A lone arginine stood out among the acidic and hydrophobic side chains of the binding site on this target, a PqqD family protein from Tistrella. It projected from a helix near the edge of a strand, and an antibody Fv was modelled across both. All structures and outcomes described here were computed, and none was checked at the bench.

Target sequence: MPITPETTVTRNDDLMIAEIDGEVVLMHVDKGNYYGLDQIGSDIWERMAGPVSVADLHAALVADYEGDAEEIRADLMELLERMAEHDLVRVAA

Starting antibody: VH: QVQLVQSGAEVKKPGASVKVSCKAFGYAITFYSIHWVRQAPGQGLEWVGWIRPNNGDTNYAQKFQGRVTMTRDTSISTAYMELSRLRSDDTAVYYCARQAMLPYALDIWGQGTMVTVSS VL: DIQMTQSPSSVSASVGDRVTIACRASESILMLLNWYQQRPGKAPQLLIYAASNLESGVPSRFSGSGSGTDFTLTINSLQPEDFATYYCQQAIRDPVTFGGGTKLEIK

Predicted complex (target, then binder):
Amino acid sequence: MPITPETTVTRNDDLMIAEIDGEVVLMHVDKGNYYGLDQIGSDIWERMAGPVSVADLHAALVADYEGDAEEIRADLMELLERMAEHDLVRVAA
Amino acid sequence: QVQLVQSGAEVKKPGASVKVSCKAFGYAITFYSIHWVRQAPGQGLEWVGWIRPNNGDTNYAQKFQGRVTMTRDTSISTAYMELSRLRSDDTAVYYCARQAMLPYALDIWGQGTMVTVSS
Amino acid sequence: DIQMTQSPSSVSASVGDRVTIACRASESILMLLNWYQQRPGKAPQLLIYAASNLESGVPSRFSGSGSGTDFTLTINSLQPEDFATYYCQQAIRDPVTFGGGTKLEIK
């Protein structure tokens, strides 16, 4: 399912979450896989503590980070697609 | 198209310094750490350190502490590595590489910059 | 510091062969291990992340497995473009460390 600005993203509640050197490590219990996030990925993860739209995430990141807004949007979308691919987040139409 | 483009080859004498640039295209440089990794001729990969362009934080391998400085200029999407007091065993190709937000991996590499240190 | 040991250091193989490369960490790195391919004269490229996940665009003949301290990279049905050097890298903590590399040469 394609992710759009109106898409709501929520964390998969079945993950185990740890921190190593201040950065988030996610364990997908059913798959037995681990996924490390860097500092910025960890910040975005924390912003998804509750359900949030892609548009609202994008606006918050544009406000908090220096950079071209379209490049920020593309990078956010790539991250969210990778997270969804690995069942780390769930998306709703 | 996402890419990292590095400055050209350098020839230096022992005791000199070199500053290598790494310009990012097609992505928000503040969203990704930039690592520097070097490779001496015929040898493996050796981590030099990283910089977080967002805030300028750095972490250097112990071997390079006191000789390396990593900086960035976010207004031109460019990271830099300066290595001082060069010795002949610093001769290597120096790569910059982007660390993805997910996975924690070096997903985009620059083409490398050959630094030759000879007397 | 986490020491990464690769074996073998080199291997000769023919097109169509199956090759397995080992990587061992000096302590558990969970599944936070990456593999890179470096063709002669080129920069390394990410091949596999988090032990077993193929990076986008990587052919399915590549696979990775392992957890804890012992990891393998397998290439099924070698192609001419696969003759390169392969590096593992732990992704759990600083300092970042790489294996010594495995050079895959044509027989």

Residues were numbered sequentially along each chain rather than by an antibody scheme. Antibody residues are marked heavy or light, and each candidate was compared with the incumbent, the best design up to that point.

The first candidate, light L30I in CDR-L1, left predicted binding about the same. Leucine had rested against target Tyr34, and isoleucine did likewise, so this contact seemed indifferent to where the side chain branched. The starting design remained the incumbent.

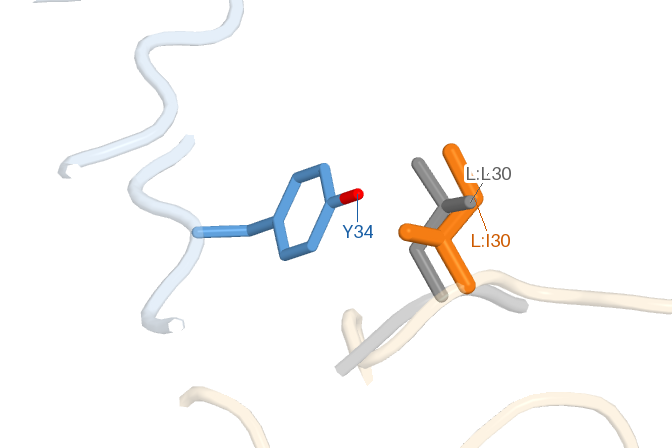
Light L30I is shown with the old side chain in gray, the new one in orange and target Tyr34 in blue. In every panel, a dashed line is a polar contact in that particular model; some don't hold up in repeat predictions, and the text doesn't count them.

Heavy L102R in CDR-H3 brought a large predicted loss. Leucine had nestled among target Tyr35, Leu37, Leu79, Arg82 and Met83, with its backbone hydrogen-bonded to Arg82. The arginine variant could not be placed reliably on the target. A long, charged side chain probably fitted poorly in a mostly hydrophobic pocket already bordered by a positive charge. Leucine stayed.

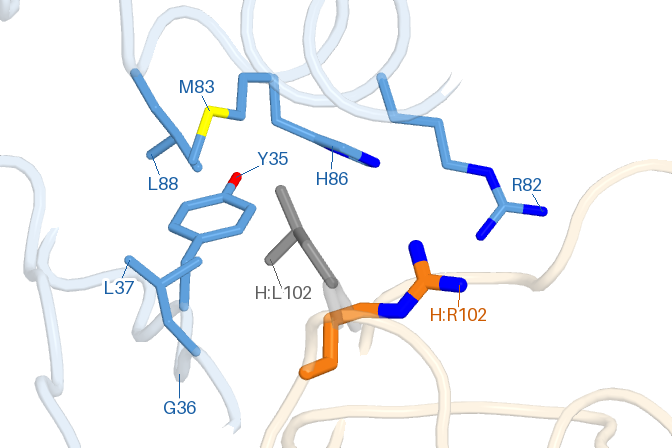
Heavy L102R is shown among target Tyr35, Leu37, Arg82, Met83, His86 and Leu88.

With heavy Y104K, also in CDR-H3, the antibody was predicted to bind much more tightly. Tyrosine had lain against target Gly36 and Asp38 and made a backbone-to-backbone hydrogen bond with Gly36. Lysine preserved these contacts, touched target Leu37 and formed a salt bridge with target Glu23. Placing a positive charge in this acidic corner was the likely benefit, even though heavy Met101 lost contact with target Asp75 and light Glu55 lost its salt bridge to target Arg82. This candidate became the incumbent.

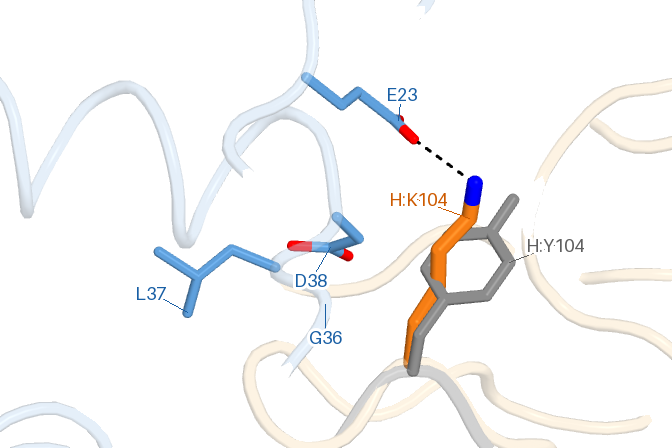
Heavy Y104K is shown with target Glu23, Gly36, Leu37 and Asp38.

Heavy Y27E in CDR-H1 performed on a par with the new incumbent in silico. Tyrosine had only grazed target Glu71 and Asp75, and glutamate found no lasting partner. Hydrogen bonds shifted elsewhere: heavy Thr30, Phe31 and Tyr32 gained bonds to target Glu71, Asp75 and Glu78, respectively, while heavy Ala28, Thr30 and Lys104 lost bonds to target Asp75, Glu66 and Gly36. The exchanges may have cancelled out, and the mutation was dropped.

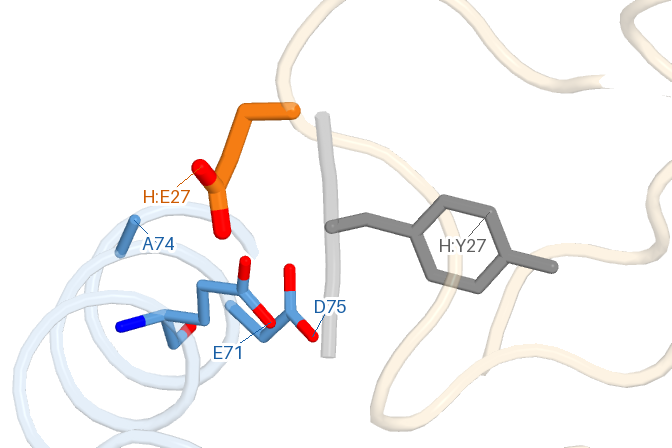
Heavy Y27E is shown near target Glu71, Ala74 and Asp75.

Heavy P103G in CDR-H3 was predicted to stabilize the complex. Proline had made only glancing contact with target Gly36 and Arg82, whereas glycine formed a backbone-to-backbone hydrogen bond with Gly36. Glycine has the amide hydrogen that proline lacks, as well as more conformational freedom, and either could have helped the loop meet the strand. Heavy Lys104 gave up its own bond to Gly36, and heavy Leu102 lost its bond to Arg82 and its contact with target Met83, while heavy Tyr32 gained a hydrogen bond to target Asp75. The mutation was carried forward alongside heavy Y104K.

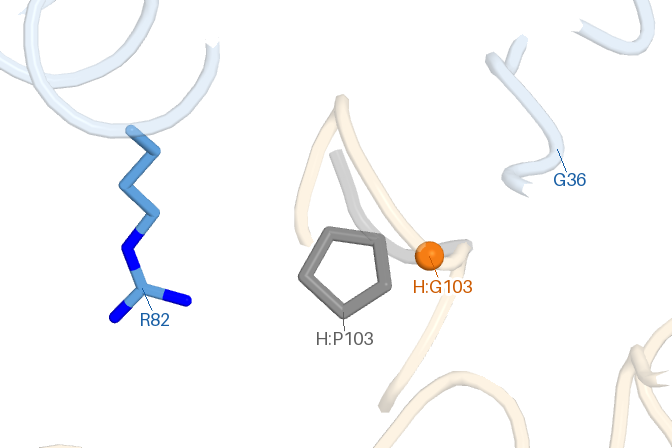
Heavy P103G is shown with target Gly36 and Arg82.

Pairing heavy F31L in CDR-H1 with heavy L102I gave no clear predicted change. Heavy Leu31 kept phenylalanine's contacts with target Tyr65, Ile72 and Asp75 but no longer reached Ile40, Ile44 or Leu61. Heavy Ile102 still met target Tyr35, Leu37 and Arg82, trading Leu88 for Leu79 and Met83. Nearby, heavy Met101 picked up target Ile44, and heavy Tyr32 lost its bond to Asp75. The pocket appeared to accept another branched hydrophobic residue, at least in this pairing, but the candidate was set aside.

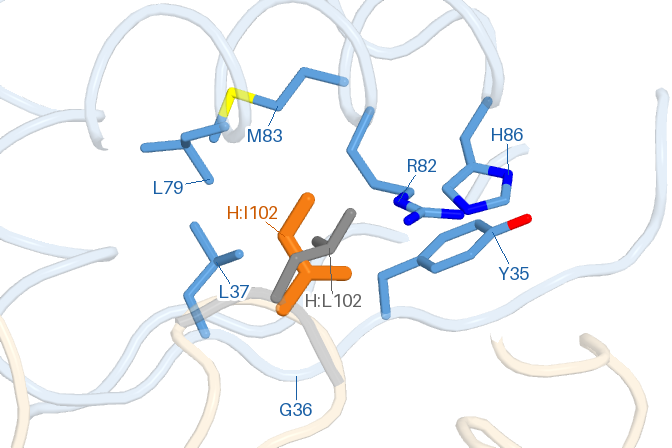
Heavy L102I is shown among target Tyr35, Leu37, Leu79, Arg82, Met83 and His86.

A candidate combining heavy R52Q in CDR-H2 with light E55W in CDR-L2 roughly matched the incumbent in silico. Heavy Arg52 had made a salt bridge with target Glu23 and a hydrogen bond with Gln39; glutamine leaned on target Ile40 instead. Light Glu55, again paired with target Arg82 in the incumbent, gave way to a tryptophan lying against that arginine. New packing, including light Leu32 against target Tyr34 and Tyr35, may have offset the lost salt bridges. Neither mutation was kept.

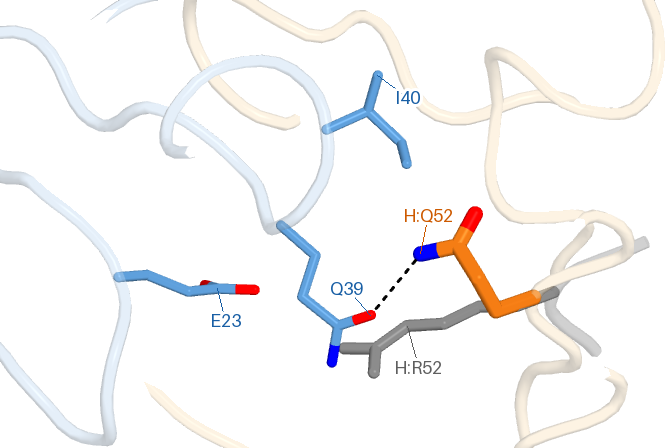
Heavy R52Q is shown with target Glu23, Gln39 and Ile40.

Heavy F31L and heavy Y32H together outperformed the incumbent in silico. Leucine again covered only target Tyr65, Ile72 and Asp75, while histidine preserved tyrosine's hydrogen bond and packing with Asp75. Heavy Met101 reached target Ile44, and light Leu32 met target Tyr34 and Tyr35, although heavy Ala28 let go of target Glu71, Ile72 and Asp75. The smaller side chains may have allowed the other loops to settle better. Neither mutation was tested alone, so the credit belonged to the pair, and both entered the incumbent.

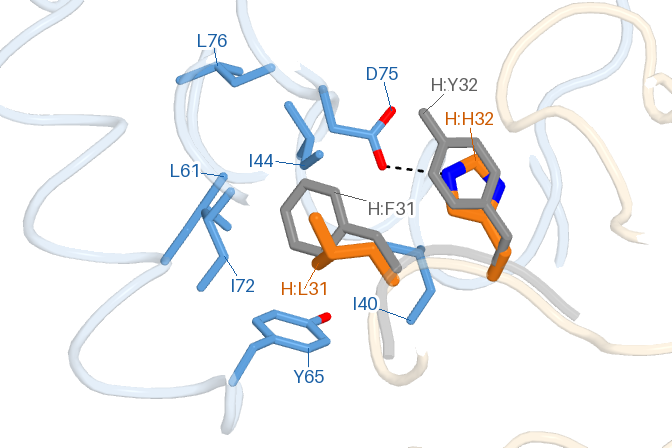
Heavy F31L and Y32H are shown with target Ile40, Ile44, Leu61, Tyr65, Ile72 and Asp75.

Heavy Y27F yielded neither a predicted gain nor a loss. With or without its hydroxyl, the ring merely brushed target Glu71 and Asp75. Heavy Arg98 gained a salt bridge to Asp75, and heavy Leu31 and Met101 reached target Ile40, but heavy His32 stopped packing against Asp75 and Met101 left target Ile44. Tyrosine was retained.

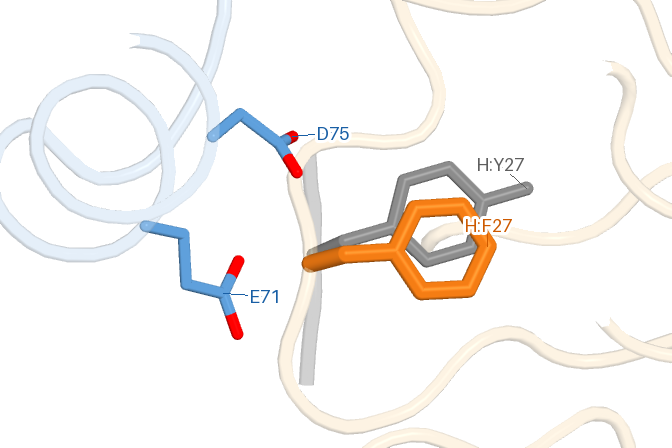
Heavy Y27F is shown near target Glu71 and Asp75.

The heavy R52K candidate was predicted to bind about as tightly as the incumbent. Lysine maintained the hydrogen bond and packing with target Gln39 but lacked arginine's salt bridge to Glu23, and heavy Leu102 slipped away from target Leu88. That bridge seemed dispensable, perhaps because heavy Lys104 already paired with the same glutamate. The incumbent stood.

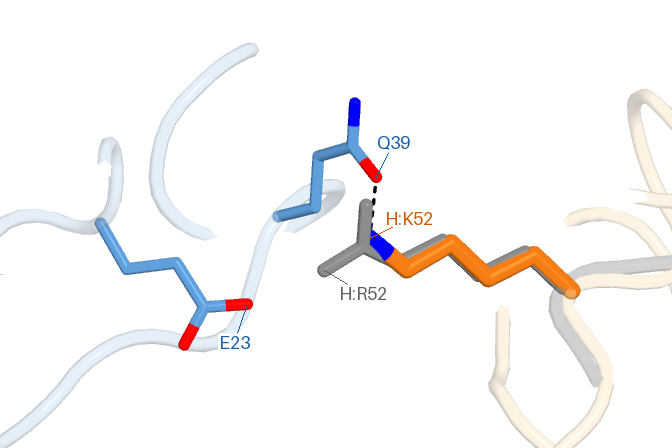
Heavy R52K is shown with target Glu23 and Gln39.

Heavy L102R, tried again on the current incumbent, was predicted to destabilize the complex severely. Leucine had been sitting against target Tyr35, Leu37, Arg82 and Leu88, and with arginine there was once more no trustworthy binding arrangement. The changes at neighbouring loop positions had apparently made the pocket no more hospitable to this charged side chain, and the mutation was rejected.

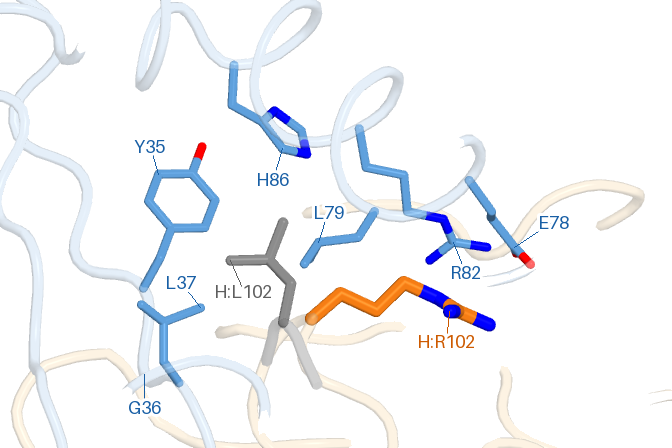
Heavy L102R is laid onto the earlier design's pose, among target Tyr35, Leu37, Glu78, Leu79, Arg82 and His86.

Predicted binding held steady with heavy Q99E in CDR-H3 plus light S52N in CDR-L2. Glutamate lay against target Asp38 as glutamine had, but brought a negative charge close to both Asp38 and Glu23. The light-chain asparagine just reached target Asn33, where serine had made no consistent contact. Like charges would normally repel, and the contacts did not explain the absence of a penalty. Both mutations were left behind.

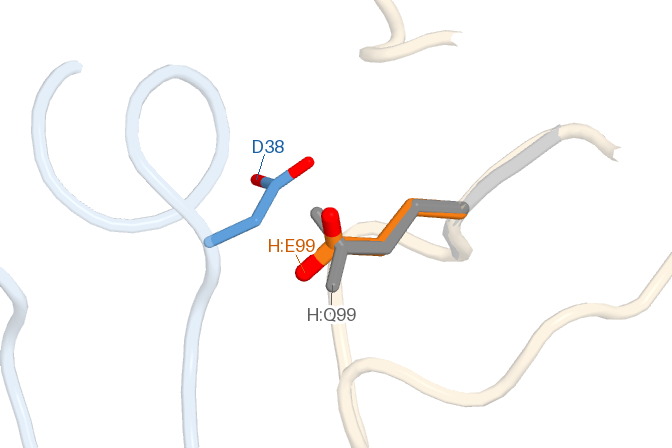
Heavy Q99E is shown beside target Asp38.

Light E55Y made little difference in silico. Glutamate's salt bridge to target Arg82 disappeared, tyrosine made no persistent contact in its place, and heavy Leu102 lost touch with target Leu88. Charged groups must shed some water to pair, which may be why this bridge seemed to contribute so little. Glutamate remained.

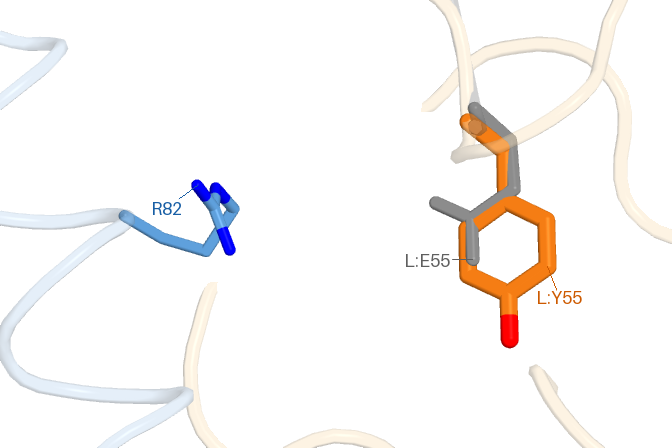
Light E55Y is shown near target Arg82.

For light I92L in CDR-L3, the prediction was essentially unchanged. Both isomers lay against target Ile20, suggesting that either supplied enough hydrophobic surface. A new salt bridge between light Arg93 and target Asp21 brought no evident advantage, and the candidate was not adopted.

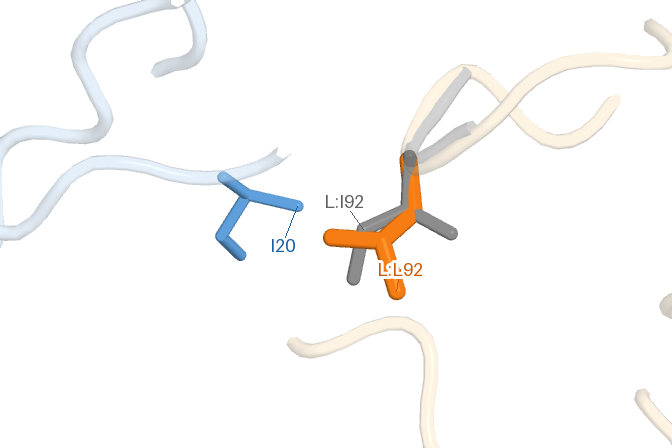
Light I92L is shown beside target Ile20.

Heavy K104R came out about level with the incumbent in silico. Arginine kept lysine's salt bridge to target Glu23 and its packing along Gly36, Leu37 and Asp38, adding hydrogen bonds to the backbone of target Val24 and Leu37. Light Leu32 exchanged target Tyr35 for Val25, and heavy Leu102 lost target Leu88. The tie suggested that a positive charge on a long side chain mattered more here than extra hydrogen bonds. Lysine kept its place.

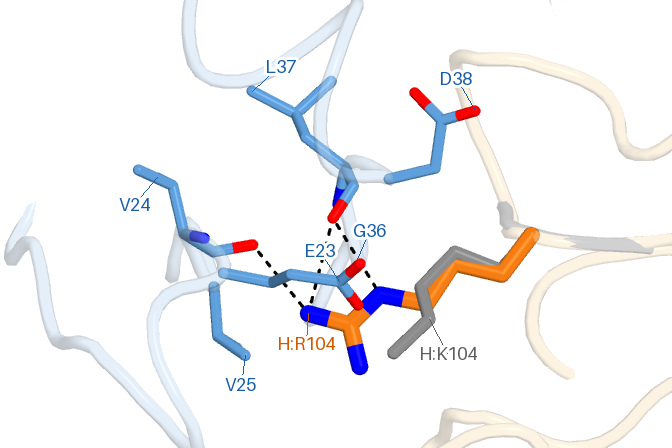
Heavy K104R is shown with target Glu23, Val24, Val25, Gly36, Leu37 and Asp38.

Light N53S in CDR-L2 had no appreciable effect on the predicted stability of the complex. Asparagine had rested on target His86, while the shorter serine only skimmed His86 and Tyr35. This peripheral contact appeared to count for little, and the incumbent was unchanged.

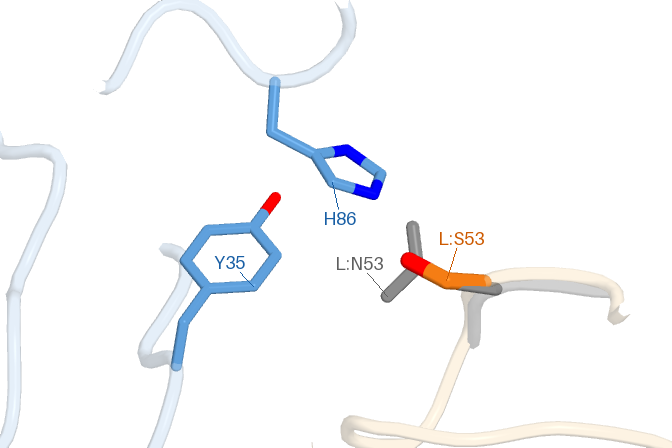
Light N53S is shown near target Tyr35 and His86.

Heavy N54L with heavy N55Y, both in CDR-H2, was predicted to be about neutral. Leucine took over asparagine's contact with target Tyr65, and heavy position 55 engaged the target with neither side chain. Heavy Met101 gained target Ile40, while heavy Arg52 lost its bridge to target Glu23. The added hydrophobic surface found no new partner, and the pair was discarded.

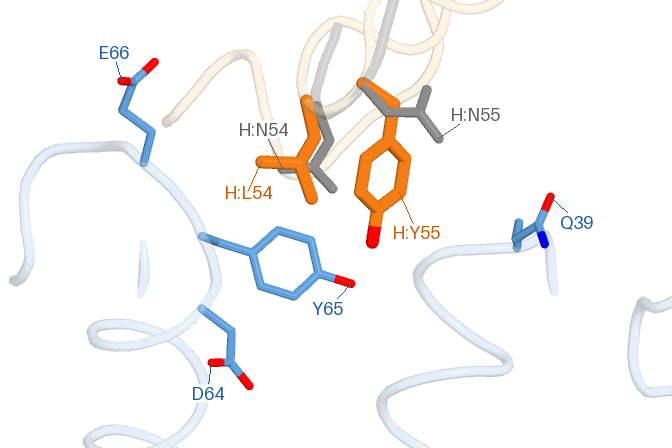
Heavy N54L and N55Y are shown with target Gln39, Asp64, Tyr65 and Glu66.

Combining heavy Q99A with light N53S left predicted affinity much as it was. Alanine retained only a trace of glutamine's contact with target Asp38, serine again skimmed target Tyr35 and His86, and heavy Lys104 stopped packing against target Gly36. Neither amide side chain seemed essential, but the incumbent kept both.

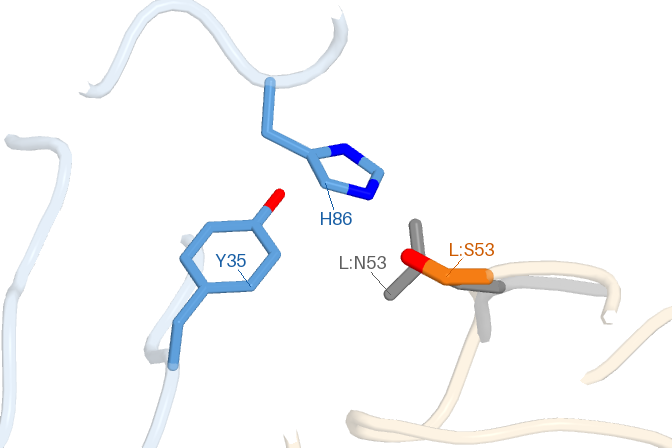
Light N53S is shown with target Tyr35 and His86.

The best design overall carried heavy F31L, Y32H, P103G and Y104K with an unaltered light chain. It was predicted to bind far more tightly than the start, and its interface was modelled with confidence.

Final antibody: VH: QVQLVQSGAEVKKPGASVKVSCKAFGYAITLHSIHWVRQAPGQGLEWVGWIRPNNGDTNYAQKFQGRVTMTRDTSISTAYMELSRLRSDDTAVYYCARQAMLGKALDIWGQGTMVTVSS VL: DIQMTQSPSSVSASVGDRVTIACRASESILMLLNWYQQRPGKAPQLLIYAASNLESGVPSRFSGSGSGTDFTLTINSLQPEDFATYYCQQAIRDPVTFGGGTKLEIK

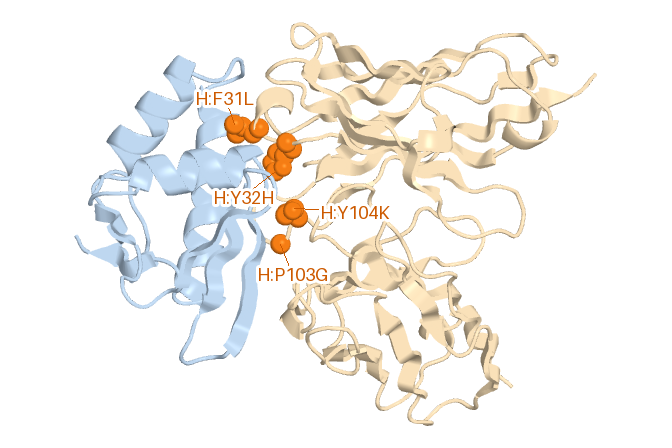
The whole final complex is shown with the target in pale blue, the antibody in pale orange and the side chains that differ from the start as orange spheres.

The predictions favored an interface centred on CDR-H3. Heavy position 102 called for a branched hydrophobic side chain against target Tyr35, Leu37 and Arg82. Heavy 103 did better as glycine, bonded to the backbone of target Gly36, and heavy 104 as lysine or arginine reaching target Glu23. Heavy Met101 bonded to the backbone of target Asp38 and lay against Gly41, Ile44 and Leu79, although it was never varied. In CDR-H1, the favored pair was heavy Leu31, against target Tyr65 and Ile72, with heavy His32, hydrogen-bonded to target Asp75.

The main thing to avoid was arginine at heavy 102; tyrosine at heavy 104 and proline at heavy 103 also underperformed their replacements in silico. The substitutions tried at heavy 27 and 99, in CDR-H2 and across the light chain were tolerated without a predicted gain. Several salt bridges came and went with little effect, so the predictions favored a well-placed positive charge beside a hydrophobic anchor over simply adding charge pairs.